An arginine stands out from a helix on the surface of this target, a HAD family phosphatase from Thermoprotei, with an alanine and an isoleucine beside it and more arginines in the nearby loops. The binder is a 77-residue minibinder that meets this site with its second and third helices. Every structure and binding effect here is computed, not measured.

Target sequence: MDGMIIAMLWDFDGVVVLTPHEEAWRLAAAKYGIDNFTSEFYYKFVAGRPRFEGARAILEHFGLLDKLDDISRDRLIESFAEEKNRIFNELISRGLFSVNHEALEFIARTRILTTTKFVHVLASASKNAARLSRSIKVGGRMLYEFFDIDVSGSSTSKKGVFATGRDAVESADCFIAIDDAPSGIEAARELGLIPIGFQNKDLVGYGARLVIERFRDLDPGVLINLCR

Starting binder, the first running best: MLEKLIEKLRELFREHGVEYFEYLEDDMDKAIKFQQEERGKISPEEYRKKIEIYIEYFETKVEIFEDEYGIDFDDED

Computed backbone of the complex, before any changes:
């Protein structure tokens, strides 16, 4: 057990940075005549999904794809996804995001361990996450500099990006994935990674081995014990 | 240099009312204990490497603190 290498695969949105995805979707949905877009619906069916999957889920649930042929469905999905992305970037440009400083403190704390090595991997299916990690500054560093590897945007699927992150750390003895959304927990479970939920306690029902409310309350030893 | 970083973090706590006290206290105690008990018991090279890890850690903690609380020390740049 001494000398263990743990790869931690980090989702970005809602874990490392609180980004305005839900608000962007709600504002976009309103423009398309959807006025009953709830936080519960977002959490269960949209959160953590790649943009085009999220767009399809919303449009299908609210009946906007009904009776459209395949070409018209694809065009509507694309238009809706692009409008959400435009709004998201507009909200970001106004500073409507929040760095999770406790996650960064946890990463730093793992660096002083003497018998276990953590390799921290950013693994978001979002190209926005790859861009933001290189433009958000924390102290004297860009956000991505707190991590060892960034594979964000390497796949358009949650499962694909987690698999890429796992494969990037061939020497690891154990693989943990951290996500705040059901889609990420399910993807991690399907890949045989140890799924760790953030903030949302019902993620245990999706397969999370535990749920962290705050990284400041997390002892690295808890994660190390899961790898044994 | 380690002592200076620890004093800076204690000052940040006093000045800004930060609630990270428990974690920081424990890490500071570990670093101080290492410095007091391991010097001369391990090779100078190994001692220096481990002290550098603590220095980098506490420097990182200062960075994160200052960013979180919007602190801009004029002695930057």
């Amino acid at each position: 057990m001494d000398g263990m290498i743990i790869a931690m695969l980090w989702d970005f949105d809602g874990v490392v940075v609180l980004t305005p995805h839900e608000e962007a979707w709600r504002l976009a949905a309103a423009k398309y005549g959807i006025d009953n877009f709830t936080s519960e619906f977002y959490y269960k069916f949209v959160a953590g999904r790649p943009r085009f999957e999220g767009a399809r889920a919303i449009l299908e649930h609210f009946g906007l794809l009904d009776k459209l042929d395949d070409i018209s469905r694809d065009r509507l999905i694309e238009s809706f996804a692009e409008e959400k992305n435009r709004i998201f970037n507009e909200l970001i440009s106004r500073g409507l995001f929040s760095v999770n400083h406790e996650a960064l403190e946890f990463i730093a704390r793992t660096r002083i361990l003497t018998t276990t090595k953590f390799v921290h991997v950013l693994a978001s299916a979002s190209k926005n996450a790859a861009r933001l990690s290189r433009s958000i500054k924390v102290g004297g560093r860009m956000l991505y500099e707190f991590f060892d590897i960034d594979v964000s945007g390497s796949s358009t699927s949650k499962k694909g990006v987690f698999a890429t992150g796992r494969d990037a750390v061939e020497s690891a003895d154990c693989f943990i994935a951290i996500d705040d959304a059901p889609s990420g927990i399910e993807a991690a479970r399907e890949l045989g990674l140890i799924p760790i939920g953030f903030q949302n306690k019902d993620l245990v029902g999706y397969g999370a081995r535990l749920v962290i409310e705050r990284f400041r309350d997390l002892d690295p030893g808890v994660l190390i014990n899961l790898c044994r | 240099m380690l002592e200076k970083l620890i004093e800076k973090l204690r000052e940040l706590f006093r000045e800004h009312g930060v609630e990270y006290f428990e974690y920081l206290e424990d890490d500071m105690d570990k670093a101080i204990k290492f410095q007091q008990e391991e010097r001369g018991k391990i090779s100078p090279e190994e001692y220096r490497k481990k002290i550098e890890i603590y220095i980098e850690y506490f420097e990182t903690k200062v960075e994160i603190f200052e960013d979180e609380y919007g602190i801009d020390f004029d002695d930057e740049d």

## Design 1: E63T/E68Q

On binder helix 3, Glu63 forms a salt bridge with target Arg141, and Glu68 with target Arg216. When E63T/E68Q is introduced, predicted binding holds about steady, and the running best stays. Thr63 only grazes the target, while Gln68 still rests against target His101. Both bridges are gone, so they seem dispensable in this setting.

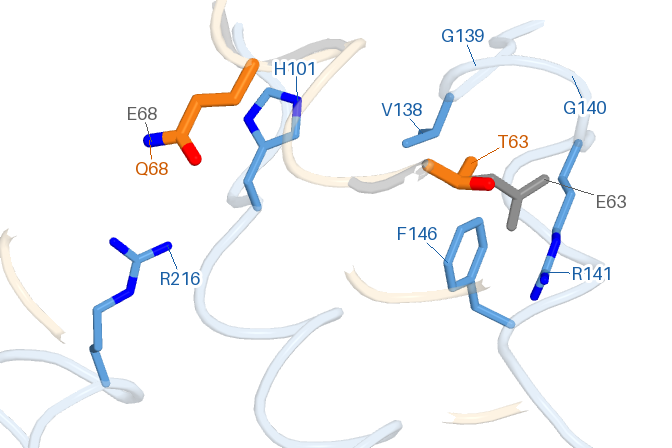
E63T/E68Q near target His101, Arg141 and Arg216, with old side chains gray, new ones orange and target residues blue. Here and below, any dashes link polar atoms that lie close in one sampled model; the text goes by what most predictions agree on, which may be fewer bonds.

## Design 2: Y20H/Y23W/E63H

Binder Tyr20 has no lasting contact, Tyr23 lies against target Arg109 and Arg216, and Glu63 pairs with target Arg141. Were the binder to take on these replacements, the expected result would be a large loss of binding. No reliable bound arrangement emerges, so contacts cannot explain why.

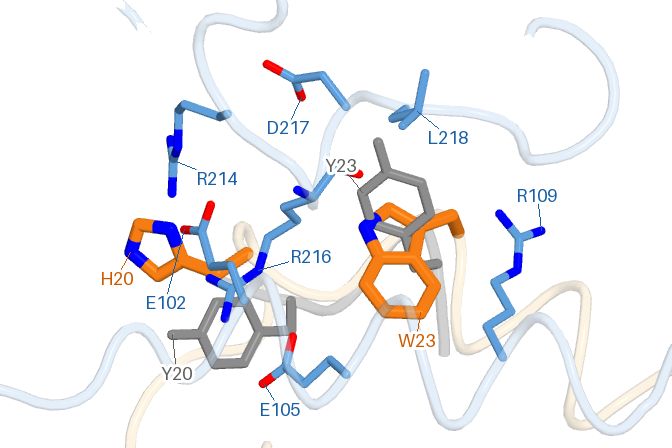
Y23W and Y20H near target Arg109, Arg214 and Arg216.

## Design 3: F21N/Y23L

Phe21, in a binder loop, makes no stable contact, while Tyr23 on helix 2 leans on target Arg109 and Arg216. The predicted change in binding for F21N/Y23L is an increase, and both replacements carry forward. Asn21 hydrogen-bonds to the backbone of target Arg216, and Leu23 settles against target Asp217, Leu218 and Asp219. A closer fit to this target loop probably helps, though the credit cannot be divided.

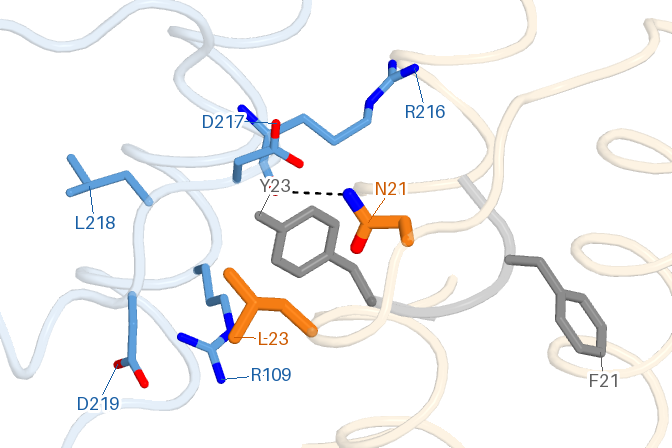
Y23L and F21N beside target Arg109 and Arg216 through Asp219.

## Design 4: D27R/K61Q

Binder Asp27 forms a salt bridge with target Arg109, as binder Lys61 does with target Glu105. With D27R/K61Q, modelled binding suffers badly. The binder cannot be placed with confidence, but a plausible cause is that its Arg27 would bring positive charge up to the target's arginine.

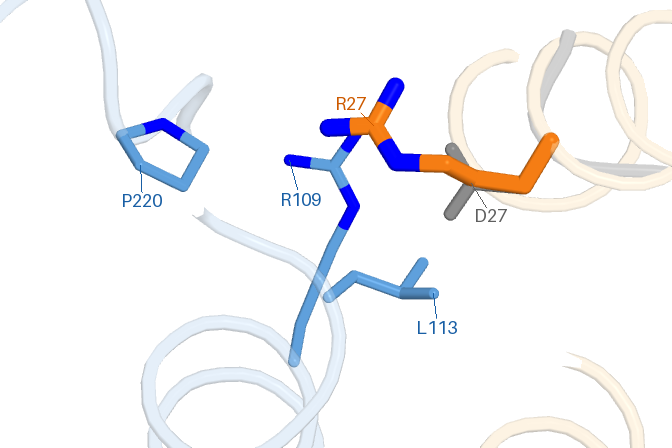
D27R, laid onto the earlier design's pose, near target Arg109, Leu113 and Pro220.

## Design 5: E56D/I64L

Binder Glu56 touches target Ile112, and binder Ile64 sits among target His101, Leu104, Glu105 and Phe146. Given E56D/I64L, predicted binding rises, making this the running best. Asp56 has no steady contact, and Leu64 keeps the old partners except His101. Leucine's shape may suit this partly hydrophobic patch better, but the contacts offer no clear explanation and neither replacement is tested alone.

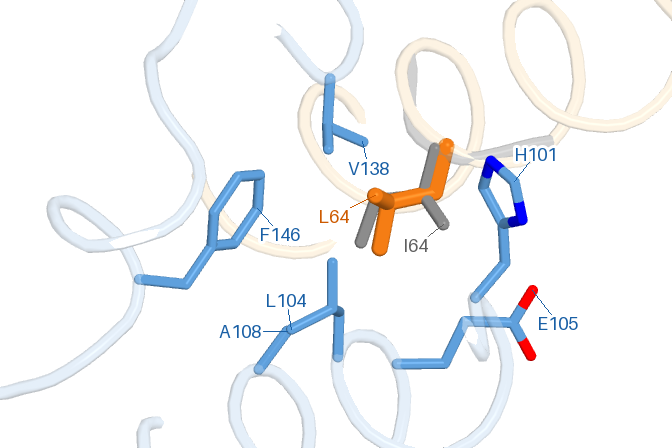
I64L among target His101, Leu104, Glu105 and Phe146.

## Design 6: D26K/K61V/E63D

Binder Asp26 has no regular partner, Lys61 pairs with target Glu105, and Glu63 reaches target Gly139, Gly140 and Arg141. As a result of these replacements, computed affinity is gained, and all three are kept.

Lys26 brushes target Asp219, Val61 brushes target Glu105, and Asp63 retains only target Gly139. Elsewhere, binder Asn21 loses its hydrogen bond to the target backbone, while binder Glu19 forms salt bridges with target Arg214 and Arg216, despite nearing target Glu102. These new pairings may outweigh those given up.

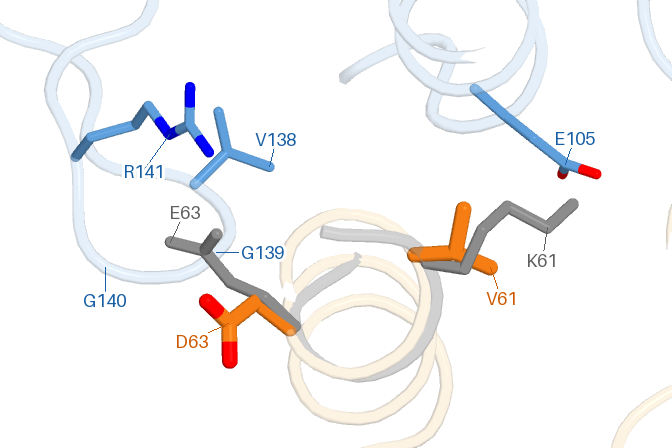
E63D and K61V near target Glu105, Gly139 and Arg141.

## Design 7: L23D/D27E

Binder Leu23 now touches target Arg109 as well as Asp217 through Asp219, and binder Asp27 pairs with that arginine. When L23D/D27E enters the running best, predicted binding declines sharply. Asp23 takes over the salt bridge but leaves the target loop, Glu27 merely lies against target Arg109 and Ile112, and binder Glu19 loses its bridges. A charge pair apparently cannot make up for these losses.

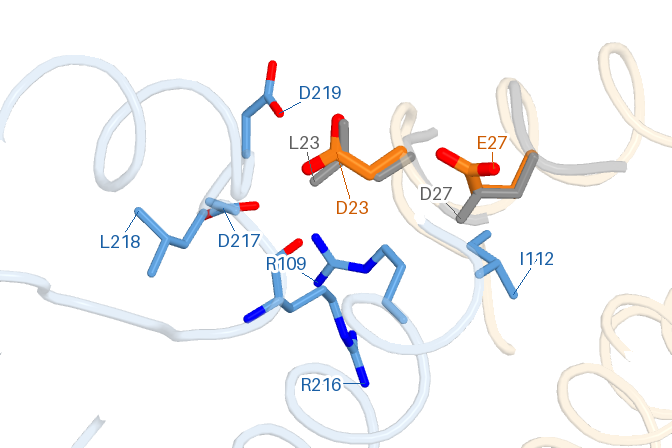
L23D/D27E near target Arg109, Ile112 and Asp217 through Asp219.

## Design 8: K50R/D77N

Binder Lys50 skims target Ile112 and Thr114, while the binder's terminal Asp77 has no stable contact. Were the binder to adopt K50R/D77N, little change in binding would be expected, and neither is kept. Arg50 hydrogen-bonds to the backbone of target Ile112, perhaps too near the solvent to add much.

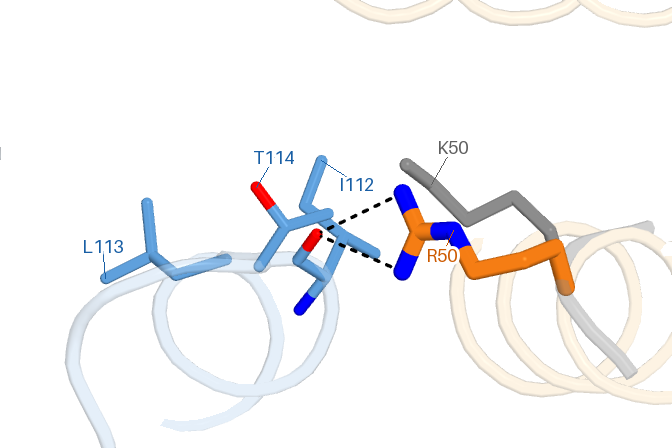
K50R beside target Ile112, Leu113 and Thr114.

## Design 9: K30R/V62Y/E66L

None of binder Lys30, Val62 and Glu66 consistently touches the target in the running best. The computed change in binding for this set is essentially none, so it is left behind. Arg30 just reaches target Ile112, the other two remain without partners, and binder Tyr57 adds a hydrogen bond to target Arg109. These positions are probably tolerant because they are peripheral.

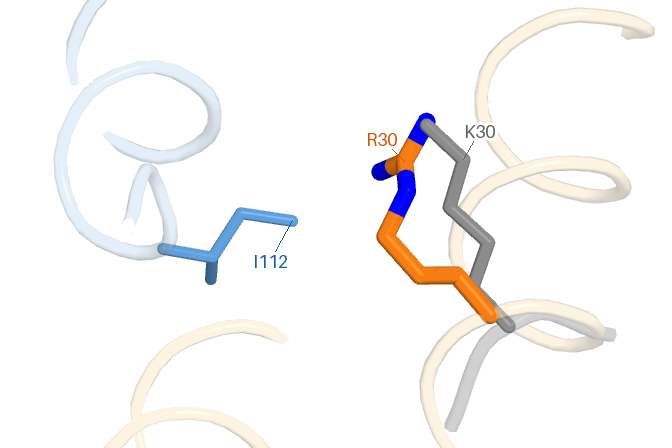
K30R beside target Ile112.

## Design 10: L23T/K50R/L64Q

Binder Leu23 spans target Arg109 and the Asp217 loop, Lys50 skims the site's edge, and Leu64 sits on target Leu104, Glu105 and Phe146. With these replacements, predicted binding suffers heavily. The binder shifts: Thr23 keeps only target Arg109, Gln64 turns to target His101 and Arg216, and binder Glu19 loses its bridges. Arg50 still makes only glancing contact and is tolerated in design 8, so making the leucines polar is the likelier cause.

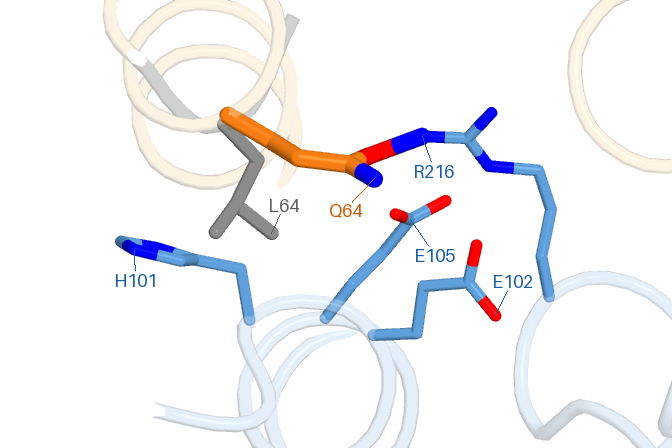
L64Q, with the old binder laid onto the new pose, near target His101, Glu105 and Arg216.

## Design 11: K30R/F73D

Binder Lys30 on helix 2 and Phe73 in the tail both lack steady target contacts. Modelled binding, given K30R/F73D, stays about level, and the running best stands. Arg30 again grazes target Ile112 and Asp73 finds no partner, suggesting that neither matters much to the interface.

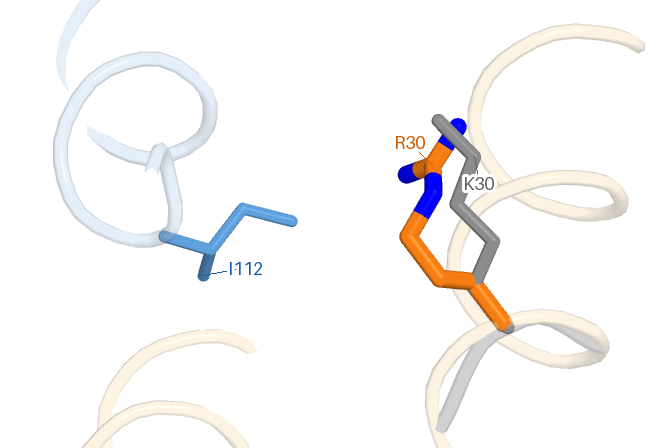
K30R next to target Ile112.

## Design 12: L23A/E38Q/D63E

Binder Leu23 lies against target Arg109 and the Asp217 loop, Glu38 has no lasting contact, and Asp63 touches target Gly139. As a result of these replacements, predicted affinity is lost. Glu63 recovers its salt bridge with target Arg141, and Gln38 stays unengaged, but Ala23 scarcely reaches the target. Lost packing is a likely reason, although undoing part of design 6 may contribute.

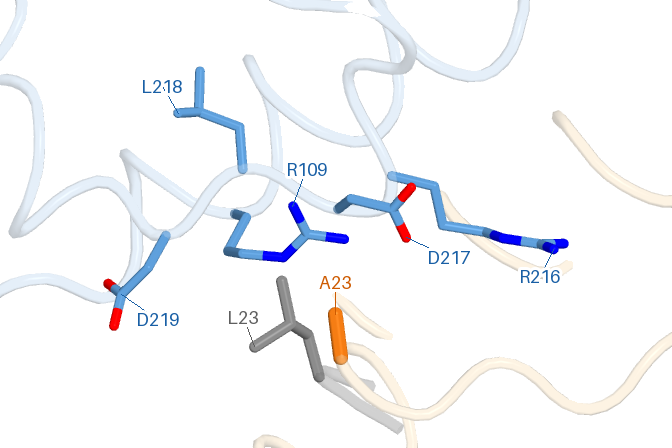
L23A near target Arg109 and Arg216 through Asp219.

## Design 13: K50R/T60M/D67Q

Binder Lys50 is at the rim, Thr60 rests on target Ala108 and hydrogen-bonds to target Arg141, and Asp67 hydrogen-bonds to target His101 and the Gly139 backbone. When these replacements are introduced, computed binding declines steeply. Met60 lies against target Arg141 and Phe146 without a hydrogen bond. Gln67 trades the His101 bond for one to the backbone of target Lys137, and Arg50 meets target Thr114. The shorter polar residues at binder positions 60 and 67 probably fit better, though either could be responsible.

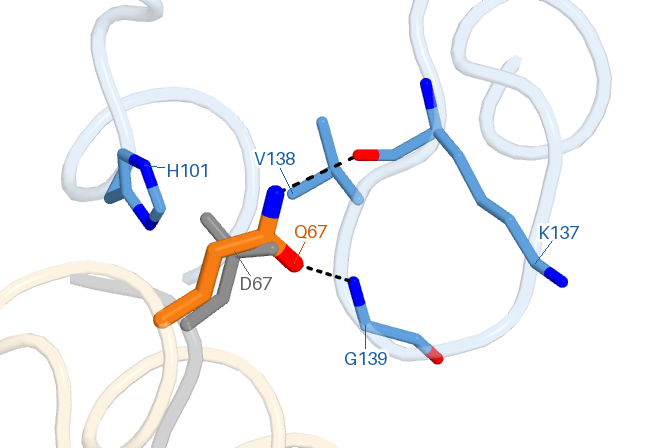
D67Q among target His101, Lys137, Val138 and Gly139.

## Design 14: D27K/K50Y

Binder Asp27 pairs with target Arg109, and binder Lys50 lightly touches target Ile112 and Thr114. Taking on D27K/K50Y would bring a large predicted loss of binding. Lys27 keeps only a contact with target Ile112, Tyr50 leans on target Thr114, and binder Glu19 loses its bridges. Reversing the charge opposite Arg109 is the natural suspect, as in design 4, but the tyrosine is not cleared.

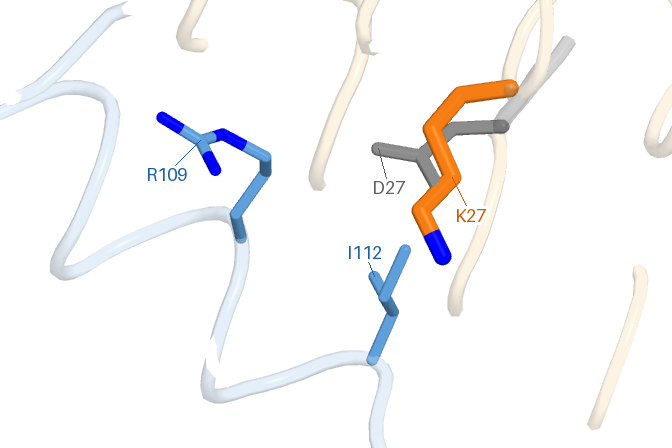
D27K near target Arg109 and Ile112.

## Design 15: L23V/D63G

Binder Leu23 contacts target Arg109, Asp217, Leu218 and Asp219, while binder Asp63 rests on target Gly139. The modelled change in binding for L23V/D63G is a decrease. Val23 falls short of Leu218 and Asp219, Gly63 hardly meets the target, and binder Glu19's bridges disappear. Valine seems too short, and glycine may also destabilize helix 3.

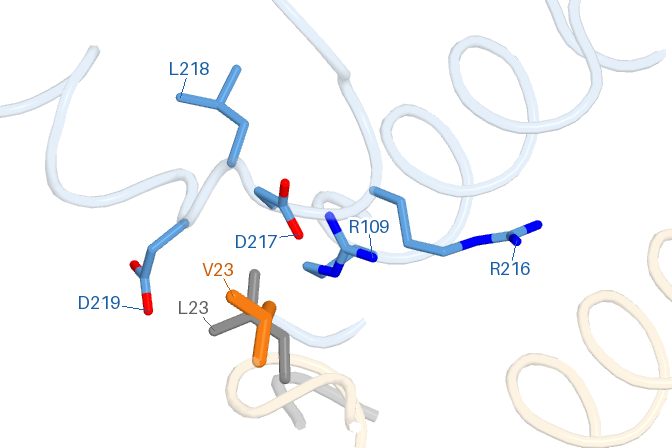
L23V near target Arg109, Asp217, Leu218 and Asp219.

## Design 16: K50Y/E68K

Binder Lys50 grazes target Ile112 and Thr114, while binder Glu68 touches target His101 and pairs with target Arg216. As for K50Y/E68K, predicted binding suffers severely, with no dependable complex to inspect. Neutral Gln68 is tolerated in design 1, so repulsion from Arg216 may matter more than the missing bridge. Tyr50, shared with design 14, could also be at fault.

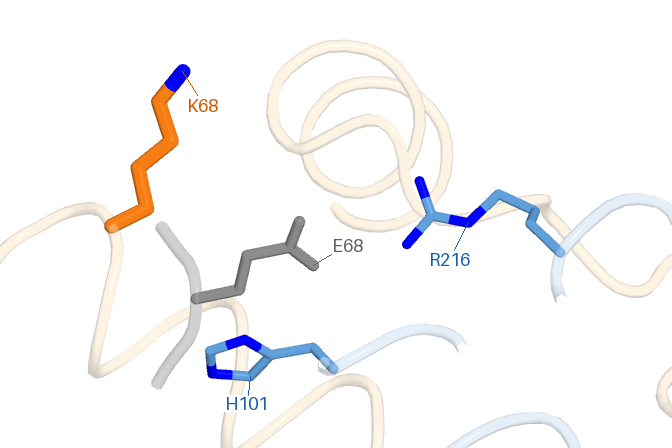
E68K, laid onto the earlier design's pose, near target His101 and Arg216.

## Design 17: Y57E/T60W

Binder Tyr57 covers target Ala108, Arg109 and Ile112, and binder Thr60 fits against target Ala108 and Arg141. Given Y57E/T60W, expected binding drops sharply. No trustworthy placement results, so the reason is conjecture: glutamate removes a broad aromatic surface, and tryptophan may be too bulky for threonine's space.

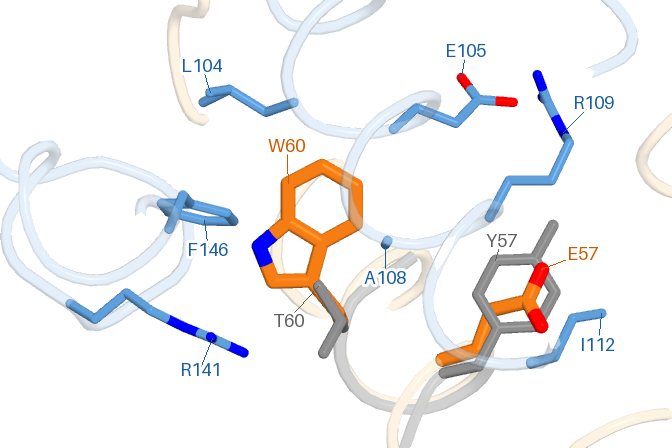
T60W and Y57E, laid onto the earlier design's pose, near target Ala108, Arg109, Ile112 and Arg141.

## What the predictions favor

The overall best is design 6, which carries F21N/Y23L/D26K/E56D/K61V/E63D/I64L. It is predicted to bind far better than the start, with a confidently modelled interface.

Final sequence: MLEKLIEKLRELFREHGVEYNELLEKDMDKAIKFQQEERGKISPEEYRKKIEIYIDYFETVVDLFEDEYGIDFDDED

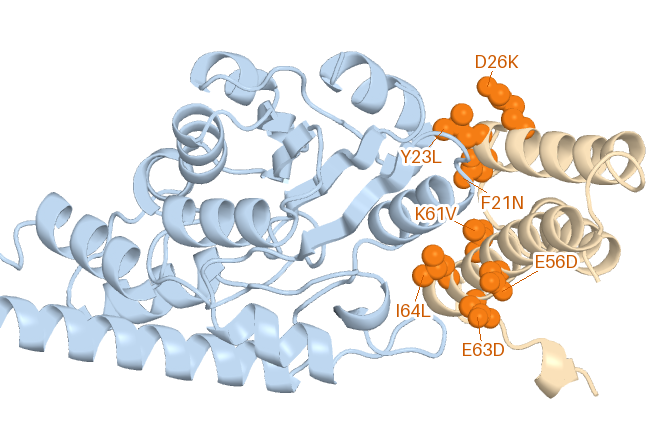
The final complex, with the target pale blue, the binder pale orange and side chains that differ from the start as orange spheres.

The predictions favor nonpolar packing along the target helix: binder Ile53, Tyr54 and Tyr57 around target Ile112, and binder Leu64 against target Leu104 and Phe146. At binder position 23 they favor leucine, which reaches from target Arg109 to the loop around Leu218.

Around this packing, they favor acids facing the target's arginines, with binder Asp27 at Arg109, binder Glu19 at Arg214 and Arg216, and binder Glu68 at Arg216. Short polar side chains complete the fit, as binder Asn21, Thr60 and Asp67 hydrogen-bond to target Glu105, Arg141 and His101, respectively. Not every salt bridge is needed, since the best design does without those from binder positions 61 and 63.

Because the replacements all come in groups, the cautions are inferences. On the binder, the predictions argue against positive charge at 27 or 68, smaller or polar residues at 23, a polar residue at 64, bulk at 60, and giving up the aromatic ring at 57.